The target is dTTP/UTP pyrophosphatase from Gammaproteobacteria.

Target sequence: MKRLAFVLASASPRRRELLSGIGLAFDIDKPDIEESPFRGETASDYVRRLAGEKARTVLQRQSNRLILAADTTVVIDGDILEKPNSKDEGVEMLQRLSGTRHQVMTGVSIINDDRESSFVSTSYVIFRALAEDEILWYWNTGEPRDKAGGYGLQGAGGAFIEAINGSYSNVIGLPLAETVSLLRSFGVKVMQNS

Starting minibinder: VKTYEDLFEEFKEALLEIVQESETVEEMKEKVQEELAETLEELEELAEERGGEEGAPELAERFEFRVITYFQMIMEVIPALNN

Here is the predicted structure of the unmutated complex.
Amino acid sequence: MKRLAFVLASASPRRRELLSGIGLAFDIDKPDIEESPFRGETASDYVRRLAGEKARTVLQRQSNRLILAADTTVVIDGDILEKPNSKDEGVEMLQRLSGTRHQVMTGVSIINDDRESSFVSTSYVIFRALAEDEILWYWNTGEPRDKAGGYGLQGAGGAFIEAINGSYSNVIGLPLAETVSLLRSFGVKVMQNS
Amino acid sequence: VKTYEDLFEEFKEALLEIVQESETVEEMKEKVQEELAETLEELEELAEERGGEEGAPELAERFEFRVITYFQMIMEVIPALNN
Repeated sequence: MKRLAFVLASASPRRRELLSGIGLAFDIDKPDIEESPFRGETASDYVRRLAGEKARTVLQRQSNRLILAADTTVVIDGDILEKPNSKDEGVEMLQRLSGTRHQVMTGVSIINDDRESSFVSTSYVIFRALAEDEILWYWNTGEPRDKAGGYGLQGAGGAFIEAINGSYSNVIGLPLAETVSLLRSFGVKVMQNS
Repeated sequence: VKTYEDLFEEFKEALLEIVQESETVEEMKEKVQEELAETLEELEELAEERGGEEGAPELAERFEFRVITYFQMIMEVIPALNN
């Protein structure tokens, strides 16, 4: 069995691209867990909890492995914006985000048989004002369907963003600087020739 | 004939090489910024060659954003490699 340096507990194409984009190779093992906030749970506690649950679930079947998991959500006025379930919901999310500031929060968990470490990264995103026909056009691209808050930075949704205060990779789905530091603390070599 | 995707892949390879071969954070940042400038210039030239096609300006803008986003990602990571 070919074993790479760690297992990514995520099916997210964006997280795979971010990690591959800095030269990392890893195995993939998607966890299947319930992804909904508890009543009264803060967005920060929510993403940290889900990242931890994803990591622990994968570790149960991937013993003697290092597991990396993450969970990302969009927060406006304290409300967690999940992936839209319909066109109407996605359009409503974009209307709420239009012309205002919101947060993107990612919980990251790295675990092996001996220890678990986690953190939450928060970035602030400012959208320019969006016209209604622009929002409808964007929904019809299909890009919003699998993304918290109904948008993504790397595609057409990037044109909505006036400013990011924080980490671009966090807004995409995985805060790379902190994740790299943590992976290295577990012995993973990153962007090194030998 | 070079495509936008070819240019983006070349950019990614160049940035990874710069980070792997450079000795200091300052050297990494300087060389990555120079590579960005060269890539954006090449992208502008490619966009001019294709400027008569429907949707061409929007496509060029999307690739520019992808290039800049990847650049920002690498810039975020560089300090984490030197600790």

All structures and changes in binding described here are computational predictions, and none has been checked by experiment.

Problem: What does Thr69Leu/Leu81Tyr, in the binder's third helix, do to the starting design?

Solution: It is predicted to weaken binding. Thr69 only grazes target Ile172, whereas Leu69 packs against it and against Leu153, Gln154 and Tyr168. Tyr81 keeps leucine's contact with target Met191, trades Val190 for Gln192 and hydrogen bonds to the backbone of Met191 and Asn193. These richer contacts do not explain the loss. The starting design remains the incumbent, the best so far.

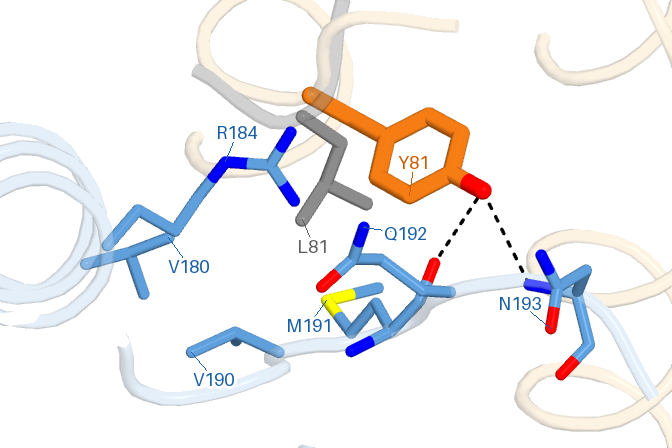
Leu81Tyr, with the old side chain in gray, the new one in orange and target residues, including Val190, Met191 and Asn193, in blue. Throughout, dashed lines are the polar contacts of just the one model drawn; the text follows the consensus of the predictions, so the two can differ.

Problem: How does Leu15Met/Ile68Phe compare?

Solution: This mutant is predicted to strengthen binding and becomes the incumbent. Position 15, in the binder's first helix, makes no lasting target contact before or after. In the third helix, Phe68 reaches target Tyr168, which Ile68 does not. Packing between aromatic rings is a plausible source of the gain, though neither mutation is tested alone.

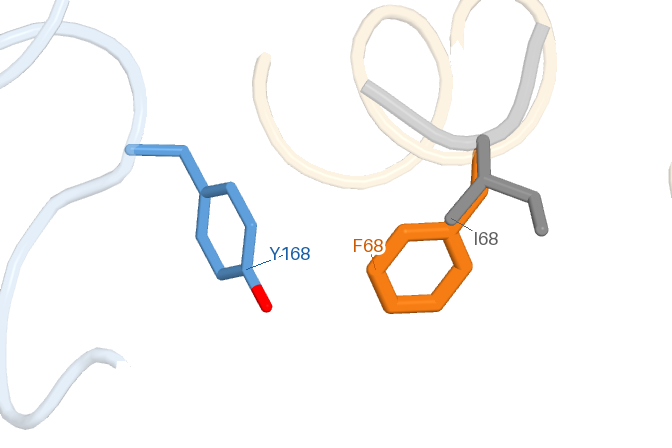
Ile68Phe beside target Tyr168.

Problem: What happens with Gln20Ile/Glu76Pro?

Solution: Binding is predicted to weaken sharply, and the incumbent stays. The binder's Gln20 rests on target Met191, while Glu76 hydrogen bonds to target Ser167, Ser169 and the backbone of Tyr168. The mutant cannot be placed reliably, so its contacts are unknown. Proline lacks the carboxylate that accepts those bonds and may also distort the third helix.

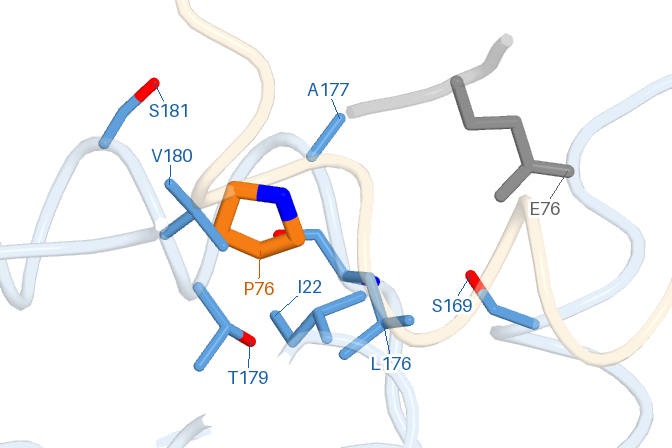
Glu76Pro laid onto the earlier design's pose, near target Ser169, Leu176 and Ala177.

Problem: What is the effect of Phe65Asp/Asn83Gln?

Solution: The pair is predicted to weaken binding and is dropped. Phe65, in the third helix, lies against target Leu153 and Gly158. Asp65 holds neither, and the binder's Phe68 also loses target Tyr168. At the binder's tail, either amide merely brushes target Arg184. The likelier cost is replacing a ring with a short, charged group beside a nonpolar surface.

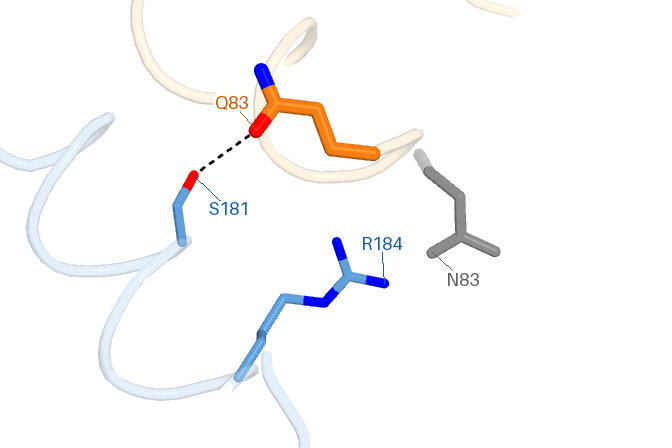
Asn83Gln with target Ser181 and Arg184.

Problem: How does the end of the third helix respond to Ala80Val/Leu81Gly?

Solution: Predicted binding weakens greatly, so neither mutation is kept. Ala80 sits against target Ala177 and Val180, Leu81 covers target Val190 and Met191, and both backbones hydrogen bond to target Arg184. No dependable bound arrangement emerges for the mutant. Glycine removes a hydrophobic side chain, and both new residues are poorer helix formers, which could loosen this stretch.

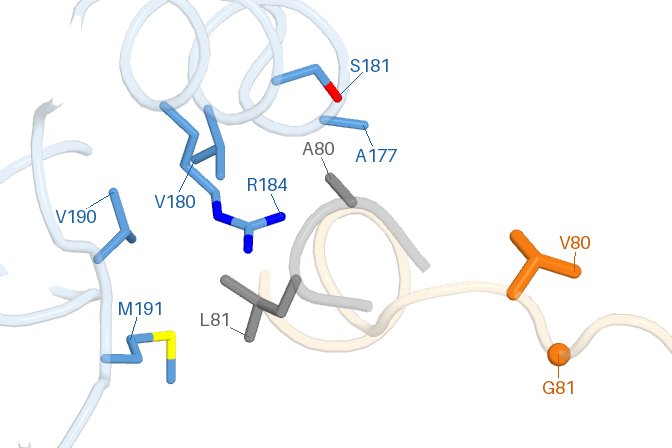
Ala80Val/Leu81Gly laid onto the earlier design's pose, with target Val180, Arg184, Val190 and Met191.

Problem: Does Pro57Glu/Ile74Phe change binding?

Solution: It is predicted to weaken it, leaving the incumbent in place. Position 57, early in the third helix, has no stable target partner in either form. Phe74 packs against target Met191, which Ile74 only skims. Elsewhere, binder Leu16 gains target Gly23 while binder Tyr70 stops packing against target Gly21, suggesting that the larger ring shifts its neighbors.

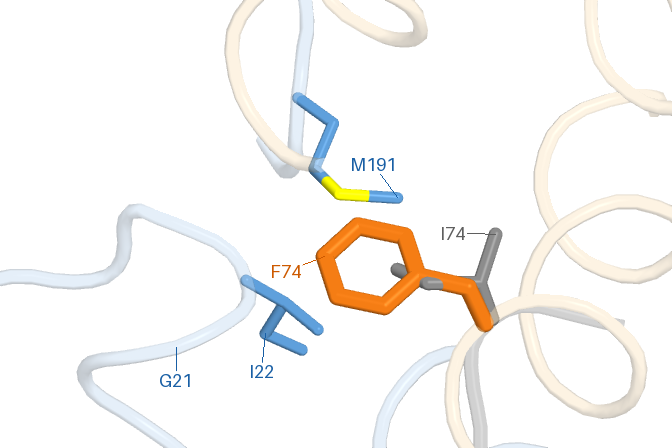
Ile74Phe with target Gly21, Ile22 and Met191.

Problem: What comes of Leu16Val/Ile74Gly?

Solution: These mutations are predicted to weaken binding severely and are discarded. In the incumbent, first-helix Leu16 meets target Ile22, and Ile74 lightly touches target Ile22 and Met191. The mutant's position on the target is too uncertain to read. Shrinking both side chains may remove support beneath this hydrophobic patch, and glycine may destabilize its helix.

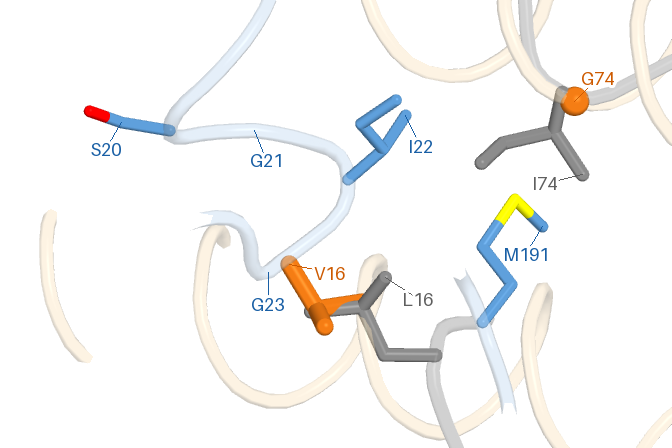
Leu16Val/Ile74Gly with target Gly21, Ile22 and Met191.

Problem: How does Phe65Leu/Thr69Val fare?

Solution: Binding is predicted to strengthen, and both mutations join the incumbent. Leu65 only skims target Leu153, Gln154 and Gly155, where Phe65 packs against Leu153 and Gly158. Val69 grazes target Ile172, as threonine does, and also Tyr168, while binder Met73 picks up target Gly21. Swapping a hydroxyl for a methyl may suit these nonpolar surroundings, but such light contacts leave the gain largely unexplained.

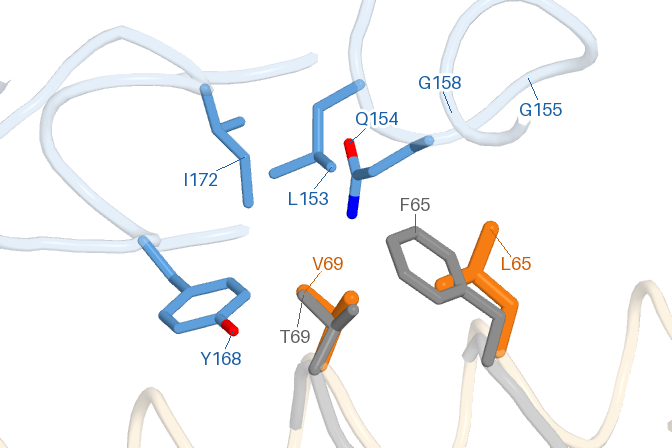
Phe65Leu/Thr69Val with target Leu153, Gln154, Tyr168 and Ile172.

Problem: What does Leu16Ile/Ala80Gly do?

Solution: The mutant is predicted to weaken binding and is set aside. Ile16 keeps leucine's contact with target Ile22 but not Met191. Gly80 retains the backbone bond to target Arg184, yet has no methyl to place against Ala177 and Val180. Binder Leu81 also loses target Val190, and binder Asn83 loses its bond to Arg184, consistent with a looser helix end.

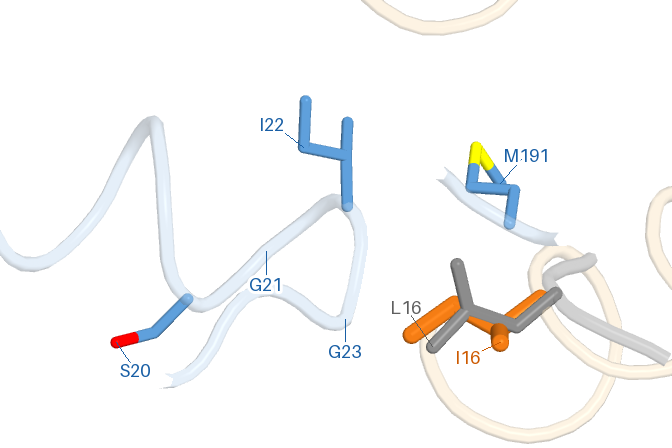
Leu16Ile near target Ile22 and Met191.

Problem: And Met73Val/Ala80Gly?

Solution: This too is predicted to weaken binding, so the incumbent holds. Met73 extends from the third helix to target Leu18, Gly21 and Leu176, while the shorter Val73 meets Leu18 and Ser169. Gly80 gives up alanine's packing and scarcely reaches target Arg184, and binder Gln20 leaves target Met191. Either mutation could be responsible, although the glycine is shared with the previous mutant.

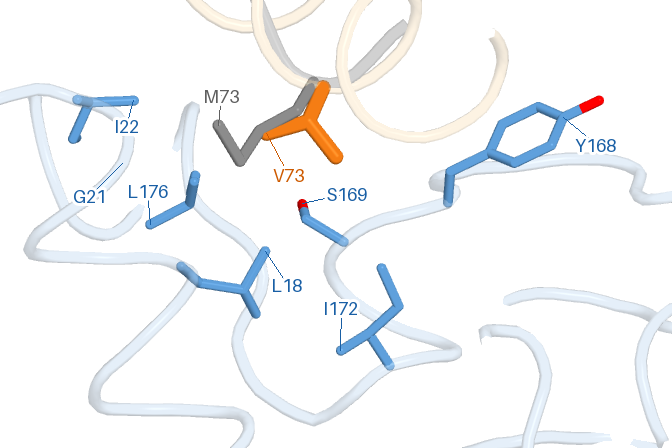
Met73Val with target Leu18, Gly21, Ser169 and Leu176.

Problem: What follows from Glu13Ala/Ala80Gly?

Solution: Predicted binding weakens dramatically, and the pair is rejected. First-helix position 13 has no persistent target contact either way. Gly80 loses all of alanine's contacts, and neighboring Leu81 lets go of target Arg184, Val190 and Met191, although binder Val77 now reaches Met191. This points toward the glycine, without excluding an indirect effect of Ala13.

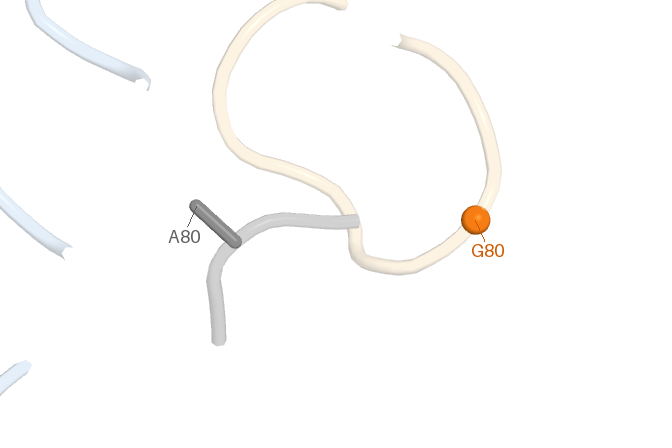
Ala80Gly, with the old binder laid onto the new pose and no target residue drawn.

Problem: How does Arg62Leu/Glu76Lys affect the interface?

Solution: It is predicted to weaken binding by a wide margin and is not retained. Leu62, in the third helix, finds target Gly155, where arginine has no lasting contact. Lys76, however, loses glutamate's hydrogen bonds to target Ser167, Ser169 and the Tyr168 backbone, and binder Gln72 slips off Tyr168. This cluster of hydroxyls and backbone amide seems to need an acceptor, a role that lysine's charged amine cannot fill.

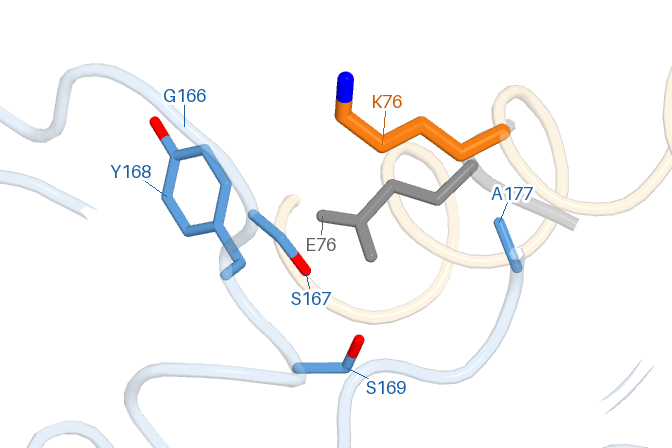
Glu76Lys with target Ser167, Tyr168 and Ser169.

Problem: What about Ala80Asp/Leu81Gln?

Solution: The prediction is much weaker binding, and the incumbent is unchanged. Neither new residue holds on to the target, so the packing of Ala80 and Leu81 disappears along with their bonds to target Arg184. Burying aspartate's charge against target Ala177 and Val180 is probably costly, and glutamine is a less hydrophobic partner than leucine for target Val190.

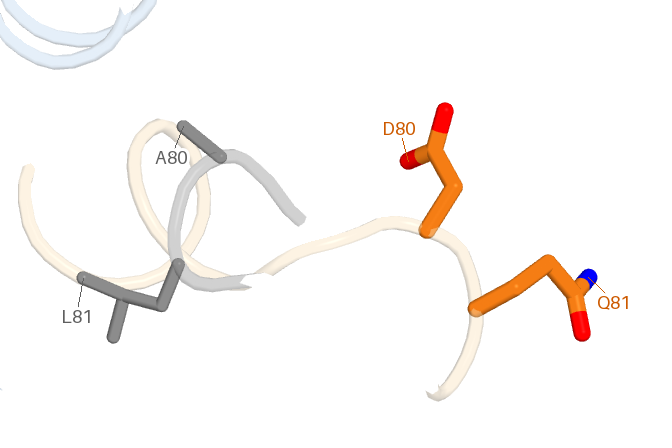
Ala80Asp/Leu81Gln, with the old binder laid onto the new pose and no target residue drawn.

Problem: Where does Leu16Gln/Arg62Trp lead?

Solution: Binding is predicted to weaken steeply, so both mutations are left behind. Gln16 keeps target Met191 but exchanges leucine's packing against Ile22 for a hydrogen bond to the Gly21 backbone. Trp62, unlike arginine, bonds to the backbone of target Gln154. New hydrogen bonds must first displace water, and these may not repay the lost hydrophobic contact.

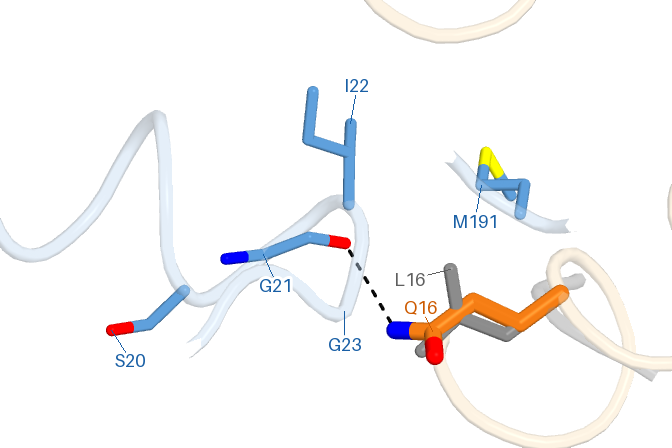
Leu16Gln with target Gly21, Ile22 and Met191.

Problem: What does Ala80Leu/Leu81Lys bring?

Solution: Predicted binding is essentially unchanged, and the incumbent stays. Leu80 preserves alanine's contacts with target Ala177, Val180 and Arg184, so a larger nonpolar residue can fit. Lys81 keeps target Met191 and bonds to Asn193, but loses Val190 and Arg184. Among other shifts, binder Lys12 forms a salt bridge with target Glu17, while binder Tyr70 leaves target Gly21. The gains and losses may cancel.

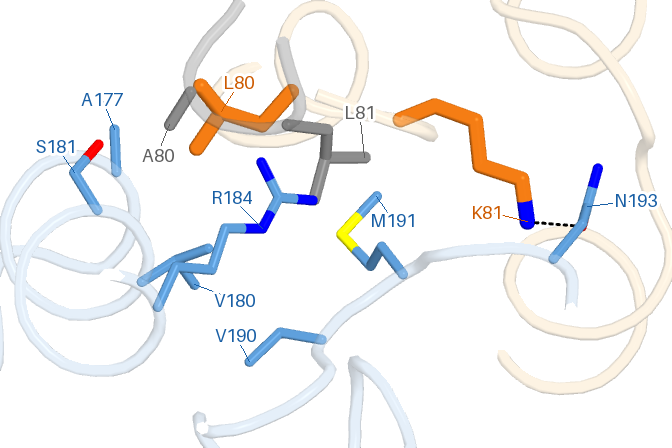
Ala80Leu/Leu81Lys with target Ala177, Val180, Met191 and Asn193.

Problem: How does Leu16Ile/Met73Val behave?

Solution: The combination is predicted to strengthen binding and becomes the incumbent. Ile16 holds target Ile22 and Met191, just as leucine does. Val73 keeps target Leu18 and trades Gly21 and Leu176 for Ser169. The compact, branched side chains may fit more snugly, though the contacts do not establish this. Each mutation appears earlier in a losing mutant with Ala80Gly, which casts further suspicion on the glycine.

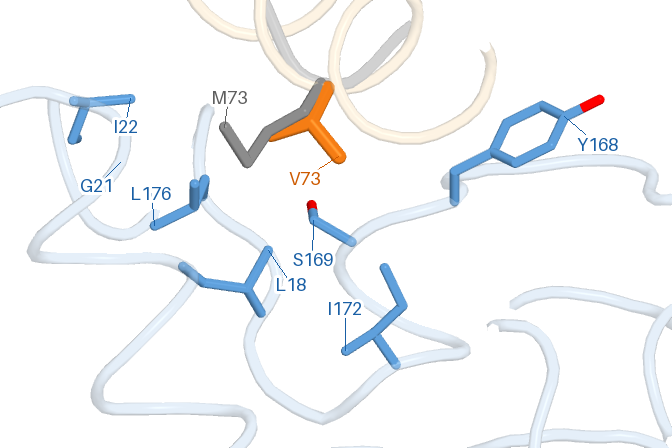
Met73Val among target Leu18, Ser169, Ile172 and Leu176.

Problem: What does Glu13Ala/Ala80Gly do on this incumbent?

Solution: It is again predicted to weaken binding, though less drastically, and is not adopted. Position 13 still has no stable contact. Gly80 keeps its backbone bond to target Arg184 but loses Ala177 and Val180, and binder Asn83 no longer bonds to Arg184. Alanine's methyl probably both fills space and steadies the helix.

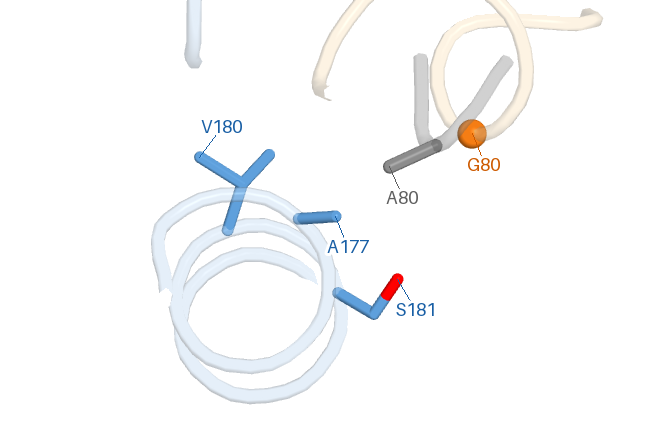
Ala80Gly with target Ala177, Val180 and Ser181.

The best design carries Leu15Met/Leu16Ile/Phe65Leu/Ile68Phe/Thr69Val/Met73Val. It is predicted to bind far more strongly than the starting design, and its interface is modelled with confidence.

Final sequence: VKTYEDLFEEFKEAMIEIVQESETVEEMKEKVQEELAETLEELEELAEERGGEEGAPELAERFELRVFVYFQVIMEVIPALNN

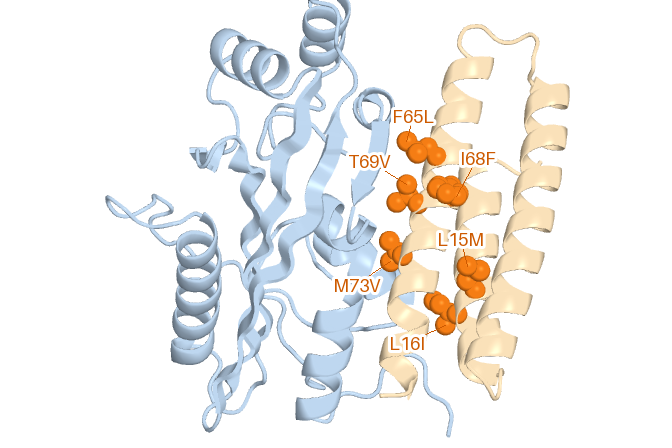
The whole final complex, with the target in pale blue, the binder in pale orange and side chains that differ from the start as orange spheres.

For this target, the predictions favor a largely hydrophobic third helix surrounding a polar anchor, Glu76, whose carboxylate bonds to target Ser167, Ser169 and the nearby backbone. Compact nonpolar residues suit the positions around it: binder Val69 meets target Leu153, Val73 meets Leu18 and Ser169, and Val77 meets Leu176. Binder Tyr70 bonds to target Gly21, and Gln72 rests on target Tyr168. Leu65 and Phe68 arrive in favorable pairs, although neither is a firm contact in the final model.

At the helix end, the predictions favor a nonpolar helix former such as alanine at position 80, facing target Ala177 and Val180, and leucine at 81, covering target Val190 and Met191. The backbone here and at Asn83 engages target Arg184. From the first helix, Ile16 covers target Ile22 and joins Val19 and Gln20 around target Met191.

The changes to avoid are proline or lysine at binder position 76, glycine or aspartate at 80, glycine at 74 or 81, aspartate at 65, and a smaller or polar residue at 16, though each is inferred from paired mutations. Extra contacts alone do not reliably improve predicted binding, so the safer course is to preserve the glutamate anchor and the packed helix end while adjusting the nonpolar side chains around them.